Mutating a minibinder against an HTH rpiR-type protein

The starting design is a helical minibinder of 65 residues, set against an HTH rpiR-type domain-containing protein from Hyphomicrobiales. The target sequence may be just one domain of that protein.

Target: MKASEATRRPCDVTELRGMVASRTLRLPKQLEQVARKALARPDLVAFGSARSVATACSVSPTTVTRLATVLGFESFRDLKAFFQQHLRSVRHS

Starting design: SMTAKEMIKILKKIVKEAERKGNKEVAERAKLIIRALEEQGDKHPVDKEAAEVEIPKLTKILAAQ

The predicted pose of the binder on its target:
């Protein structure tokens, strides 16, 4: 029997932040570390690579790509685009 | 909108100002954007728009010092 798929990927960074804060999204320790860093420093993900983000978080690049998969993205590139969109949306007047 | 080359020029000035003022965080943020722009060029237009939004934030932080 397949496991429940009640949680889909967040539609924006605000939703992701709420999911992490409310404990709705139960992440292993290293994945949570990356998620929290990304929420504090969206520029790090938006302008980085799996390797550079891993270095900043003191984790492996595999941990960073795993976070993208756990959050429902197909790849780190899709997670990166998600954060790029966030930065662009903040420029609204 | 700015080109990547124009943004890199501005960001390099921001790095120098941040280093002069001892603001390592702003220097690191500006260098991060420079590297992204140099590696991606024009093949990722979304990155240029995101970078354009970030530049005035960094300038504002330095001006407040």
């Amino acid at each position: 029997m397949k496991a429940s798929e009640a949680t889909r990927r967040p539609c924006d960074v605000t939703e992701l932040r709420g999911m992490v804060a409310s404990r709705t999204l139960r992440l292993p320790k290293q994945l949570e570390q990356v998620a929290r860093k990304a929420l504090a420093r969206p520029d790090l993900v938006a302008f980085g690579s799996a390797r550079s983000v891993a270095t900043a978080c003191s984790v492996s690049p595999t941990t960073v790509t795993r976070l993208a998969t756990v959050l429902g993205f197909e790849s780190f590139r899709d997670l990166k685009a998600f954060f790029q969109q966030h930065l662009r949306s903040v420029r609204h007047s | 909108s700015m080109t990547a080359k124009e943004m890199i020029k501005i960001l390099k000035k921001i790095v120098k100002e941040a280093e002069r003022k001892g603001n390592k965080e702003v220097a690191e943020r500006a260098k991060l954007i420079i590297r992204a722009l140099e590696e991606q060029g024009d093949k990722h237009p979304v990155d240029k728009e995101a970078a354009e939004v970030e530049i005035p934030k960094l300038t504002k932080i330095l001006a407040a010092q």

The binder meets the target with its second and third helices. Its L32, I33, A36, A50, A51 and E54 gather around the target's F47. Binder R29 forms a salt bridge with target D43, binder E49 forms one with target R88, and binder D47 hydrogen-bonds to target Q84. All structures and outcomes here are computer predictions, and no binding was measured.

Each mutant is made from the running best and compared with it. Mutations always refer to the binder.

Problem: What do L32->Q and A36->D do to the starting design?

Solution: The mutant scores far below it. In helix 2, L32 lies against target D43, L44 and F47, and A36 also touches F47. The mutant has no reliable placement, plausibly because polar groups are costly to bury beside an aromatic ring.

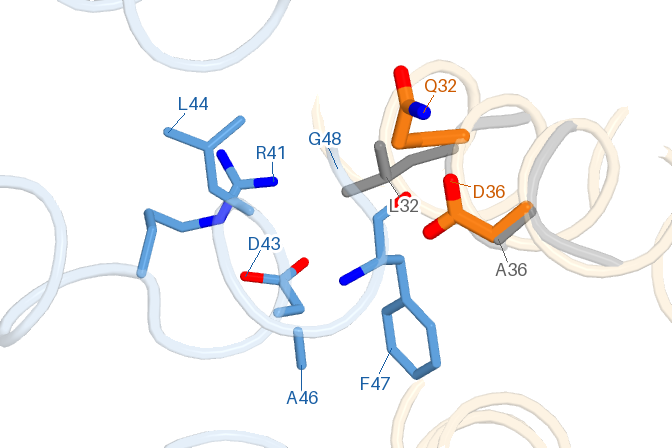
L32->Q and A36->D overlaid on the earlier pose near target D43, L44 and F47, with old side chains gray, new ones orange and target residues blue. Dashes in these pictures mark polar contacts in a single prediction; the description keeps to bonds found in a majority of the models.

Problem: How does R29->Y with A50->K fare?

Solution: The predicted effect is strongly negative, and the binding mode becomes uncertain. Tyrosine cannot keep R29's salt bridge to target D43, while lysine puts a long, charged chain where A50 meets target F47. Either could be responsible.

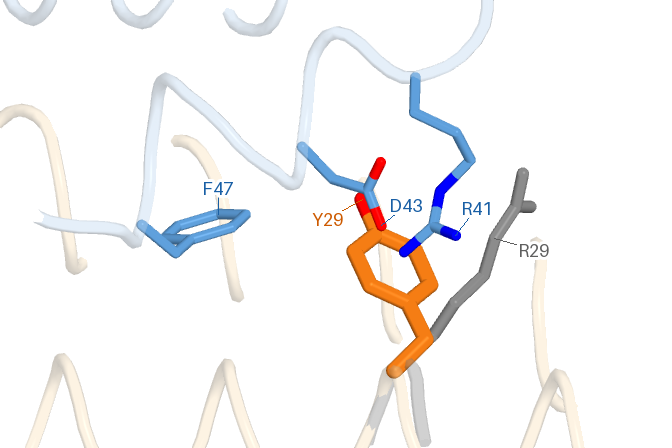
R29->Y overlaid on the earlier pose near target R41, D43 and F47.

Problem: What follows from L32->M and I33->F?

Solution: This pair ranks much lower. Both original residues contact target F47, and although the replacements are hydrophobic too, no dependable complex emerges. Shape may matter here as well as greasiness.

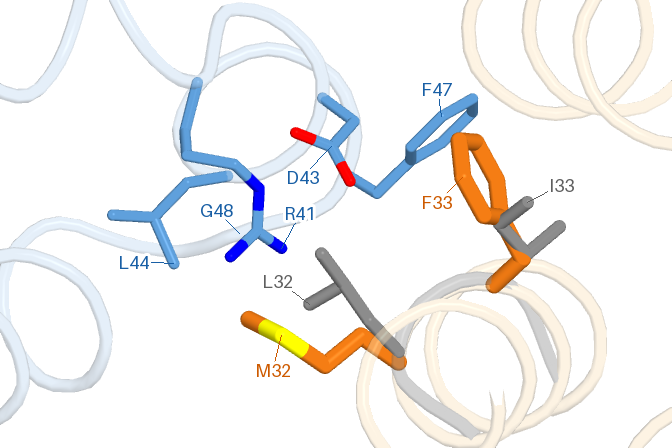
L32->M and I33->F overlaid on the earlier pose near target L44 and F47.

Problem: What about L32->P and E52->K?

Solution: They are expected to hurt badly, leaving the binder's position unresolved. E52, in helix 3, has no lasting target contact. Proline is the likelier culprit, since it removes the leucine's packing and lacks the backbone NH that a helix uses for hydrogen bonding.

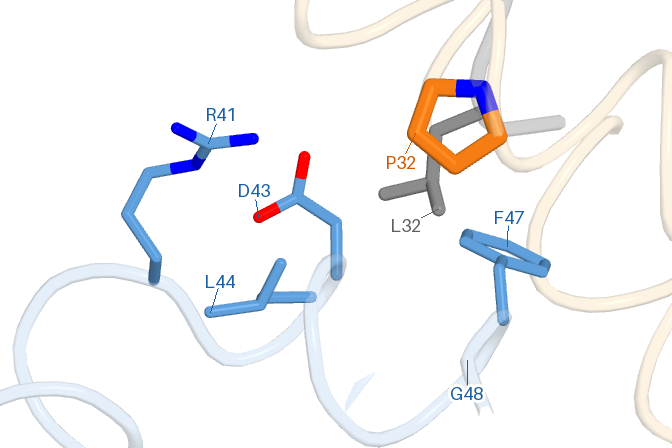
L32->P overlaid on the earlier pose near target D43, L44 and F47.

Problem: Where do Q40->V, V53->I and K57->I leave the design?

Solution: It scores far below the running best, with no trustworthy pose. Binder Q40 only grazes target K80, V53 rests on target R91, and K57 brushes target V90. These peripheral contacts do not explain so large a drop.

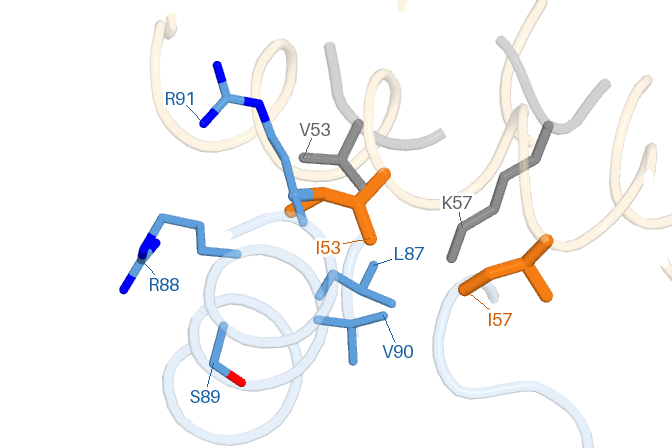
V53->I and K57->I near target R88, V90 and R91.

Problem: What is the effect of Q40->N, H44->F and E54->M?

Solution: The mutant ranks lower. N40 makes no lasting contact, while F44, in a binder loop, lies against target R77 and K80, where histidine only skimmed R77. M54 touches target D43 and F47, in place of the glutamate's F47 and L87. Elsewhere, binder E49 loses its salt bridge to R88, L32 leaves D43, and A50 leaves F47. These losses may outweigh the new packing.

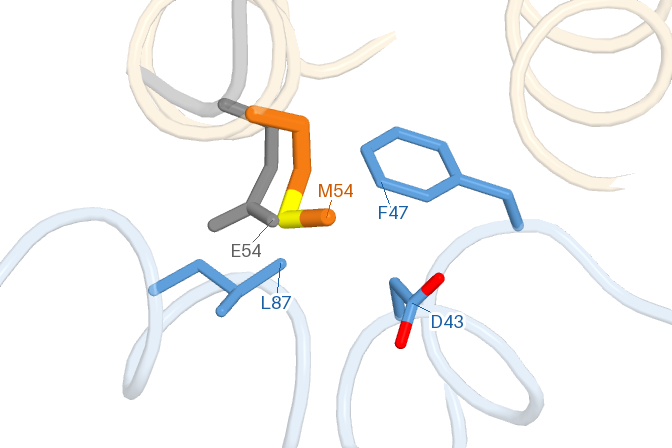
E54->M near target D43, F47 and L87.

Problem: And H44->N with E54->M?

Solution: The predicted effect is positive, and this mutant becomes the running best. Binder N44 hydrogen-bonds to target K80, and its neighbor P45 gains contact with target R77. M54 reaches target D43, F47 and L87, a largely nonpolar spot that may suit methionine better than glutamate. The L32 contact with D43 and the A50 contact with F47 again disappear, but the R88 salt bridge survives. Since the previous mutant also has M54, the difference between the two lies at positions 40 and 44.

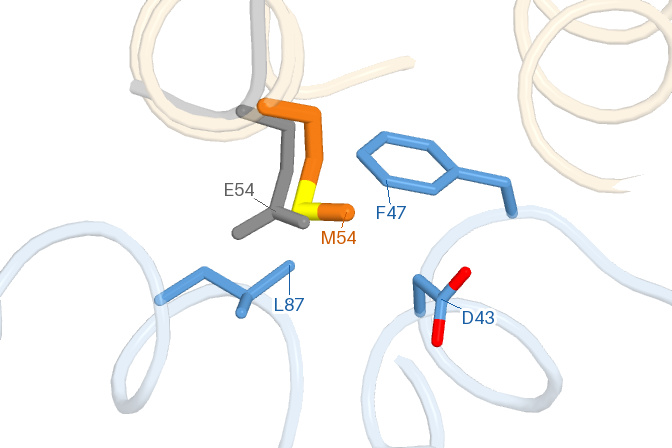
E54->M alongside target D43, F47 and L87.

Problem: With N44 and M54 in place, what do V46->T and V53->I do?

Solution: They are predicted to diminish binding sharply. In helix 3 of the running best, V46 contacts target F47 and V53 contacts target R91. Adding a hydroxyl to one and a carbon to the other leaves no convincing pose, a result the contacts alone do not explain.

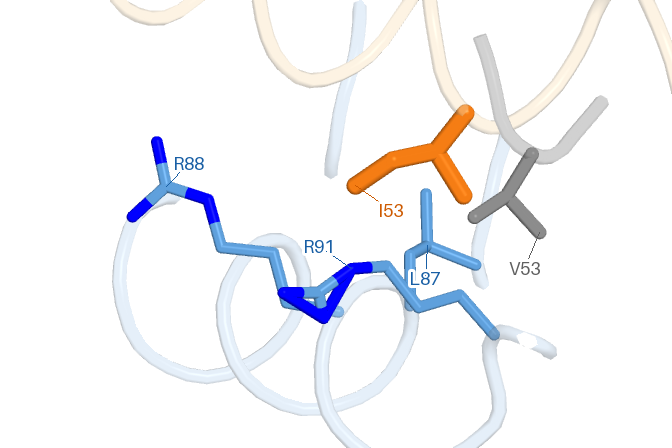
V53->I near target L87, R88 and R91.

Problem: What happens with K43->D, V46->T and V53->I together?

Solution: This mutant also scores far below the running best and lacks a reliable placement. Binder K43 is a loop residue without a stable target contact, and reversing its charge does not rescue the other two mutations.

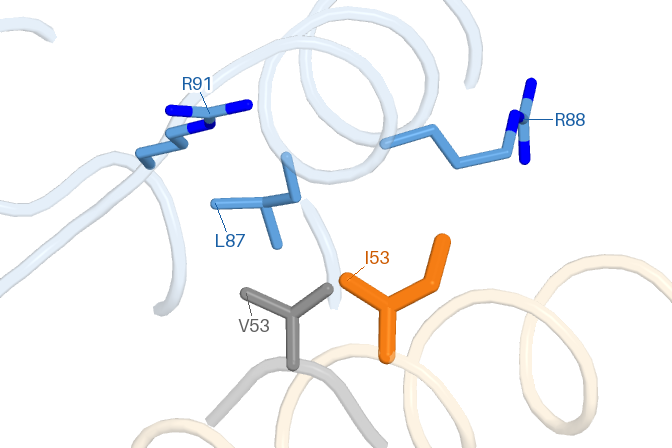
V53->I alongside target L87, R88 and R91.

Problem: How do R29->L and V53->L compare with the running best?

Solution: They rank far lower, with the docking in doubt. Leucine at 29 relieves the closeness of like charges with target R41 but gives up the salt bridge to target D43, possibly a poor trade. The change at 53, beside target R91, may also contribute.

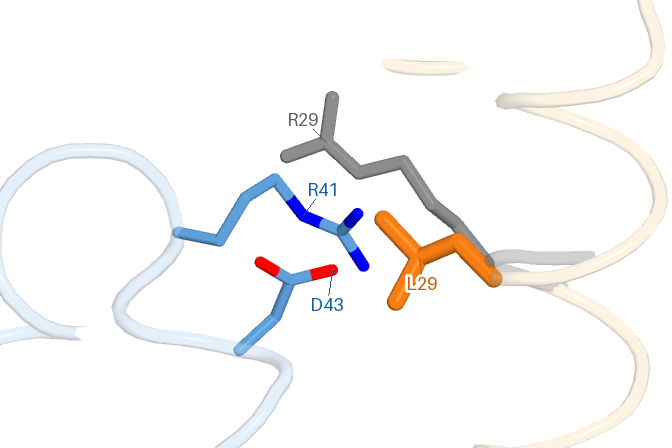
R29->L overlaid on the earlier pose near target R41 and D43.

Problem: What comes of V46->T, D47->L and V53->I?

Solution: The trio is expected to help, and it becomes the running best. Binder D47 had a backbone hydrogen bond to target Q84 and a salt bridge to R88, whereas L47 nestles against target F47 and Q84. T46 moves from F47 to target Q84, Q85 and R88, and I53 shifts from R91 to R88. Binder A50 regains F47, while P45 lets go of R77.

T46 and I53 scored far below the same parent without L47, so the leucine makes the difference in this combination. It probably covers the aromatic ring and frees threonine to face polar neighbors.

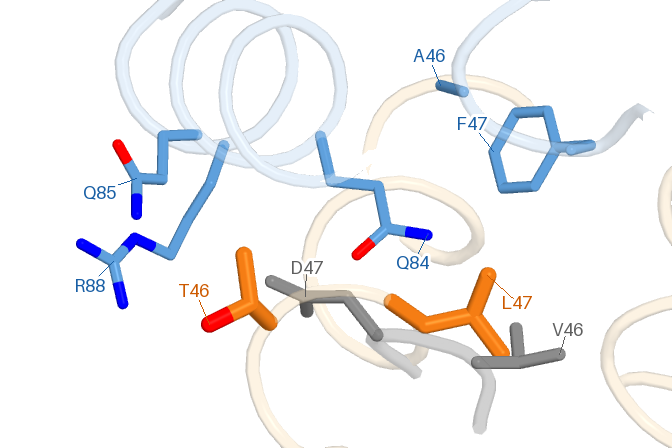
D47->L and V46->T near target F47, Q84, Q85 and R88.

Problem: What do L32->P, N44->D and A50->G do to this design?

Solution: The predicted effect is heavily negative, and no clear binding mode remains. L32 now sits against target L44, F47 and G48, A50 meets F47 and L87, and binder N44 only grazes Q84. Proline and glycine both remove packing and tend to destabilize helices, a likely explanation.

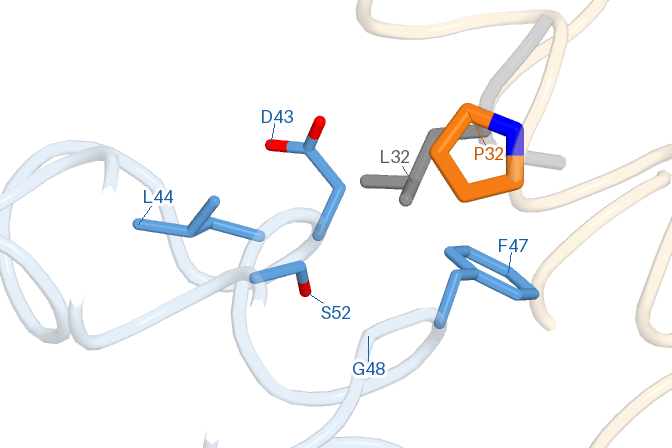
L32->P near target L44, F47 and G48.

Problem: How does L47->Y with A50->G turn out?

Solution: It scores below the running best. Binder Y47 keeps contact with target F47 and hydrogen-bonds to K80, but leaves Q84. G50 hardly reaches F47 and L87, and binder A51 loses F47 too. I53 picks up target L87 and R91, but these gains apparently cannot offset looser packing around the ring.

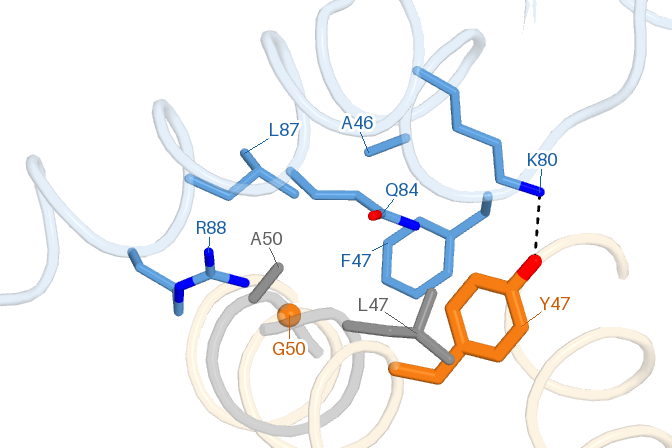
L47->Y and A50->G near target F47, K80, Q84 and L87.

Problem: What is the outcome of R29->D, I33->L and A36->V?

Solution: They are expected to hurt severely, and the pose becomes unreliable. Aspartate could attract target R41, but it puts a negative charge by target D43, the arginine's former partner. The other two mutations reshape the surface against target F47, so the cause cannot be singled out.

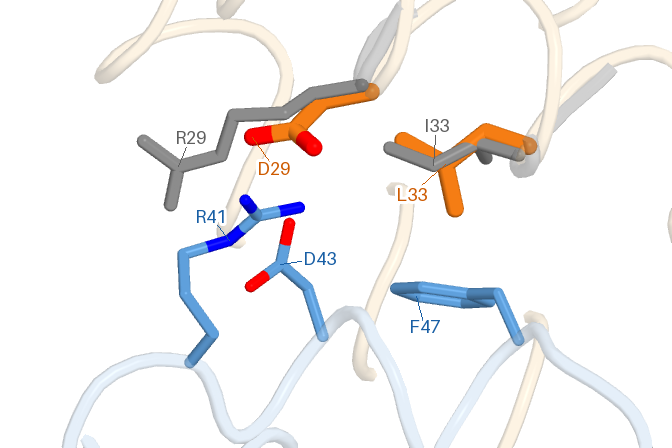
R29->D and I33->L overlaid on the earlier pose near target R41, D43 and F47.

Problem: What about L11->F, V26->A and K57->I?

Solution: They are predicted to boost binding, and the mutant becomes the running best. Positions 11, in helix 1, and 26, in helix 2, have no lasting target contact before or after, and I57 gives up the lysine's faint contact with target V90. The contacts do not explain the gain, which might come from packing within the binder.

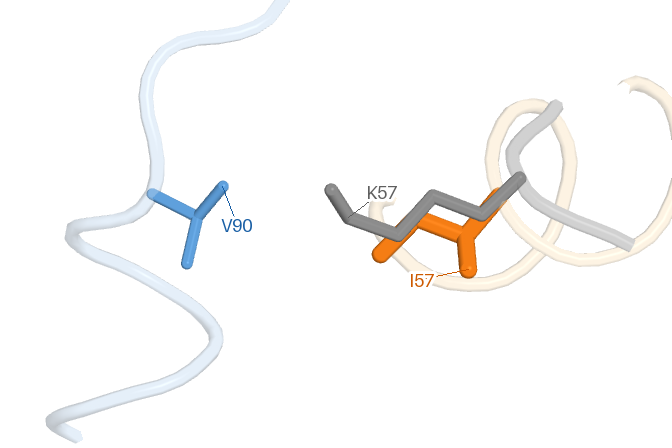
K57->I near target V90.

Problem: How do L32->Q, E49->D and A50->V fare?

Solution: The mutant ranks far lower. Q32 still touches target F47 and hydrogen-bonds to the backbone of target L44, but loses the leucine's packing on L44 and G48. D49 keeps the salt bridge to target R88, and V50 adds R88 to the alanine's contacts with F47, Q84 and L87. Meanwhile, binder A36 loses F47, T46 loses Q85, and L47 loses Q84. The bulkier valine or the polar glutamine may be unsettling the fit.

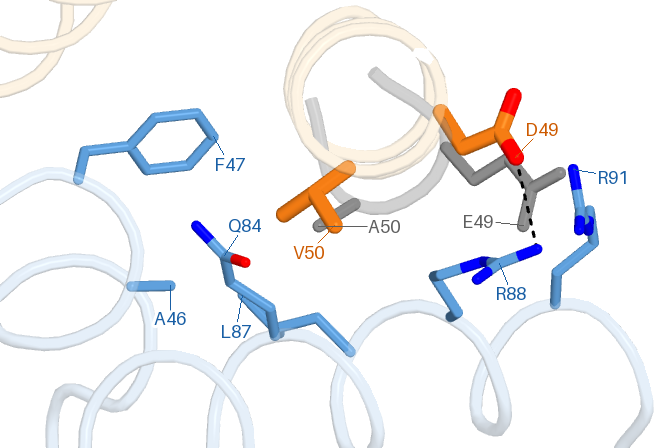
A50->V and E49->D near target F47, Q84, L87 and R88.

The best design overall carries L11->F, V26->A, H44->N, V46->T, D47->L, V53->I, E54->M and K57->I. It ranks far above the start, and its interface is predicted with confidence.

Final design: SMTAKEMIKIFKKIVKEAERKGNKEAAERAKLIIRALEEQGDKNPTLKEAAEIMIPILTKILAAQ

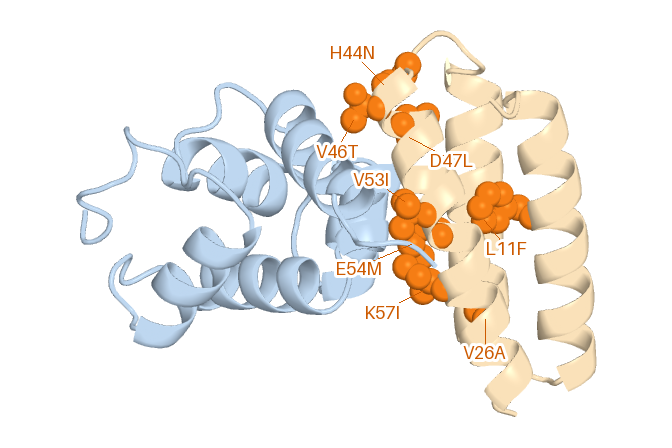
The whole final complex, with the target pale blue, the binder pale orange and side chains that differ from the start as orange spheres.

The predictions favor a close, nonpolar cradle for the target's F47, built from binder L32, I33, L47 and M54, with small alanines at 36, 50 and 51. Around it they favor complementary polar groups: binder R29 pairs with target D43, E25 with R41, and E49 with R88, which also takes a hydrogen bond from T46. That threonine, like I53 beside target V90, is favored only in the company of L47.

They disfavor mutants that replace R29 or L32, put proline or glycine in the contact helices, or add bulk or charge at 36 and 50. Because every mutant combines several mutations, these are patterns rather than verdicts on single residues.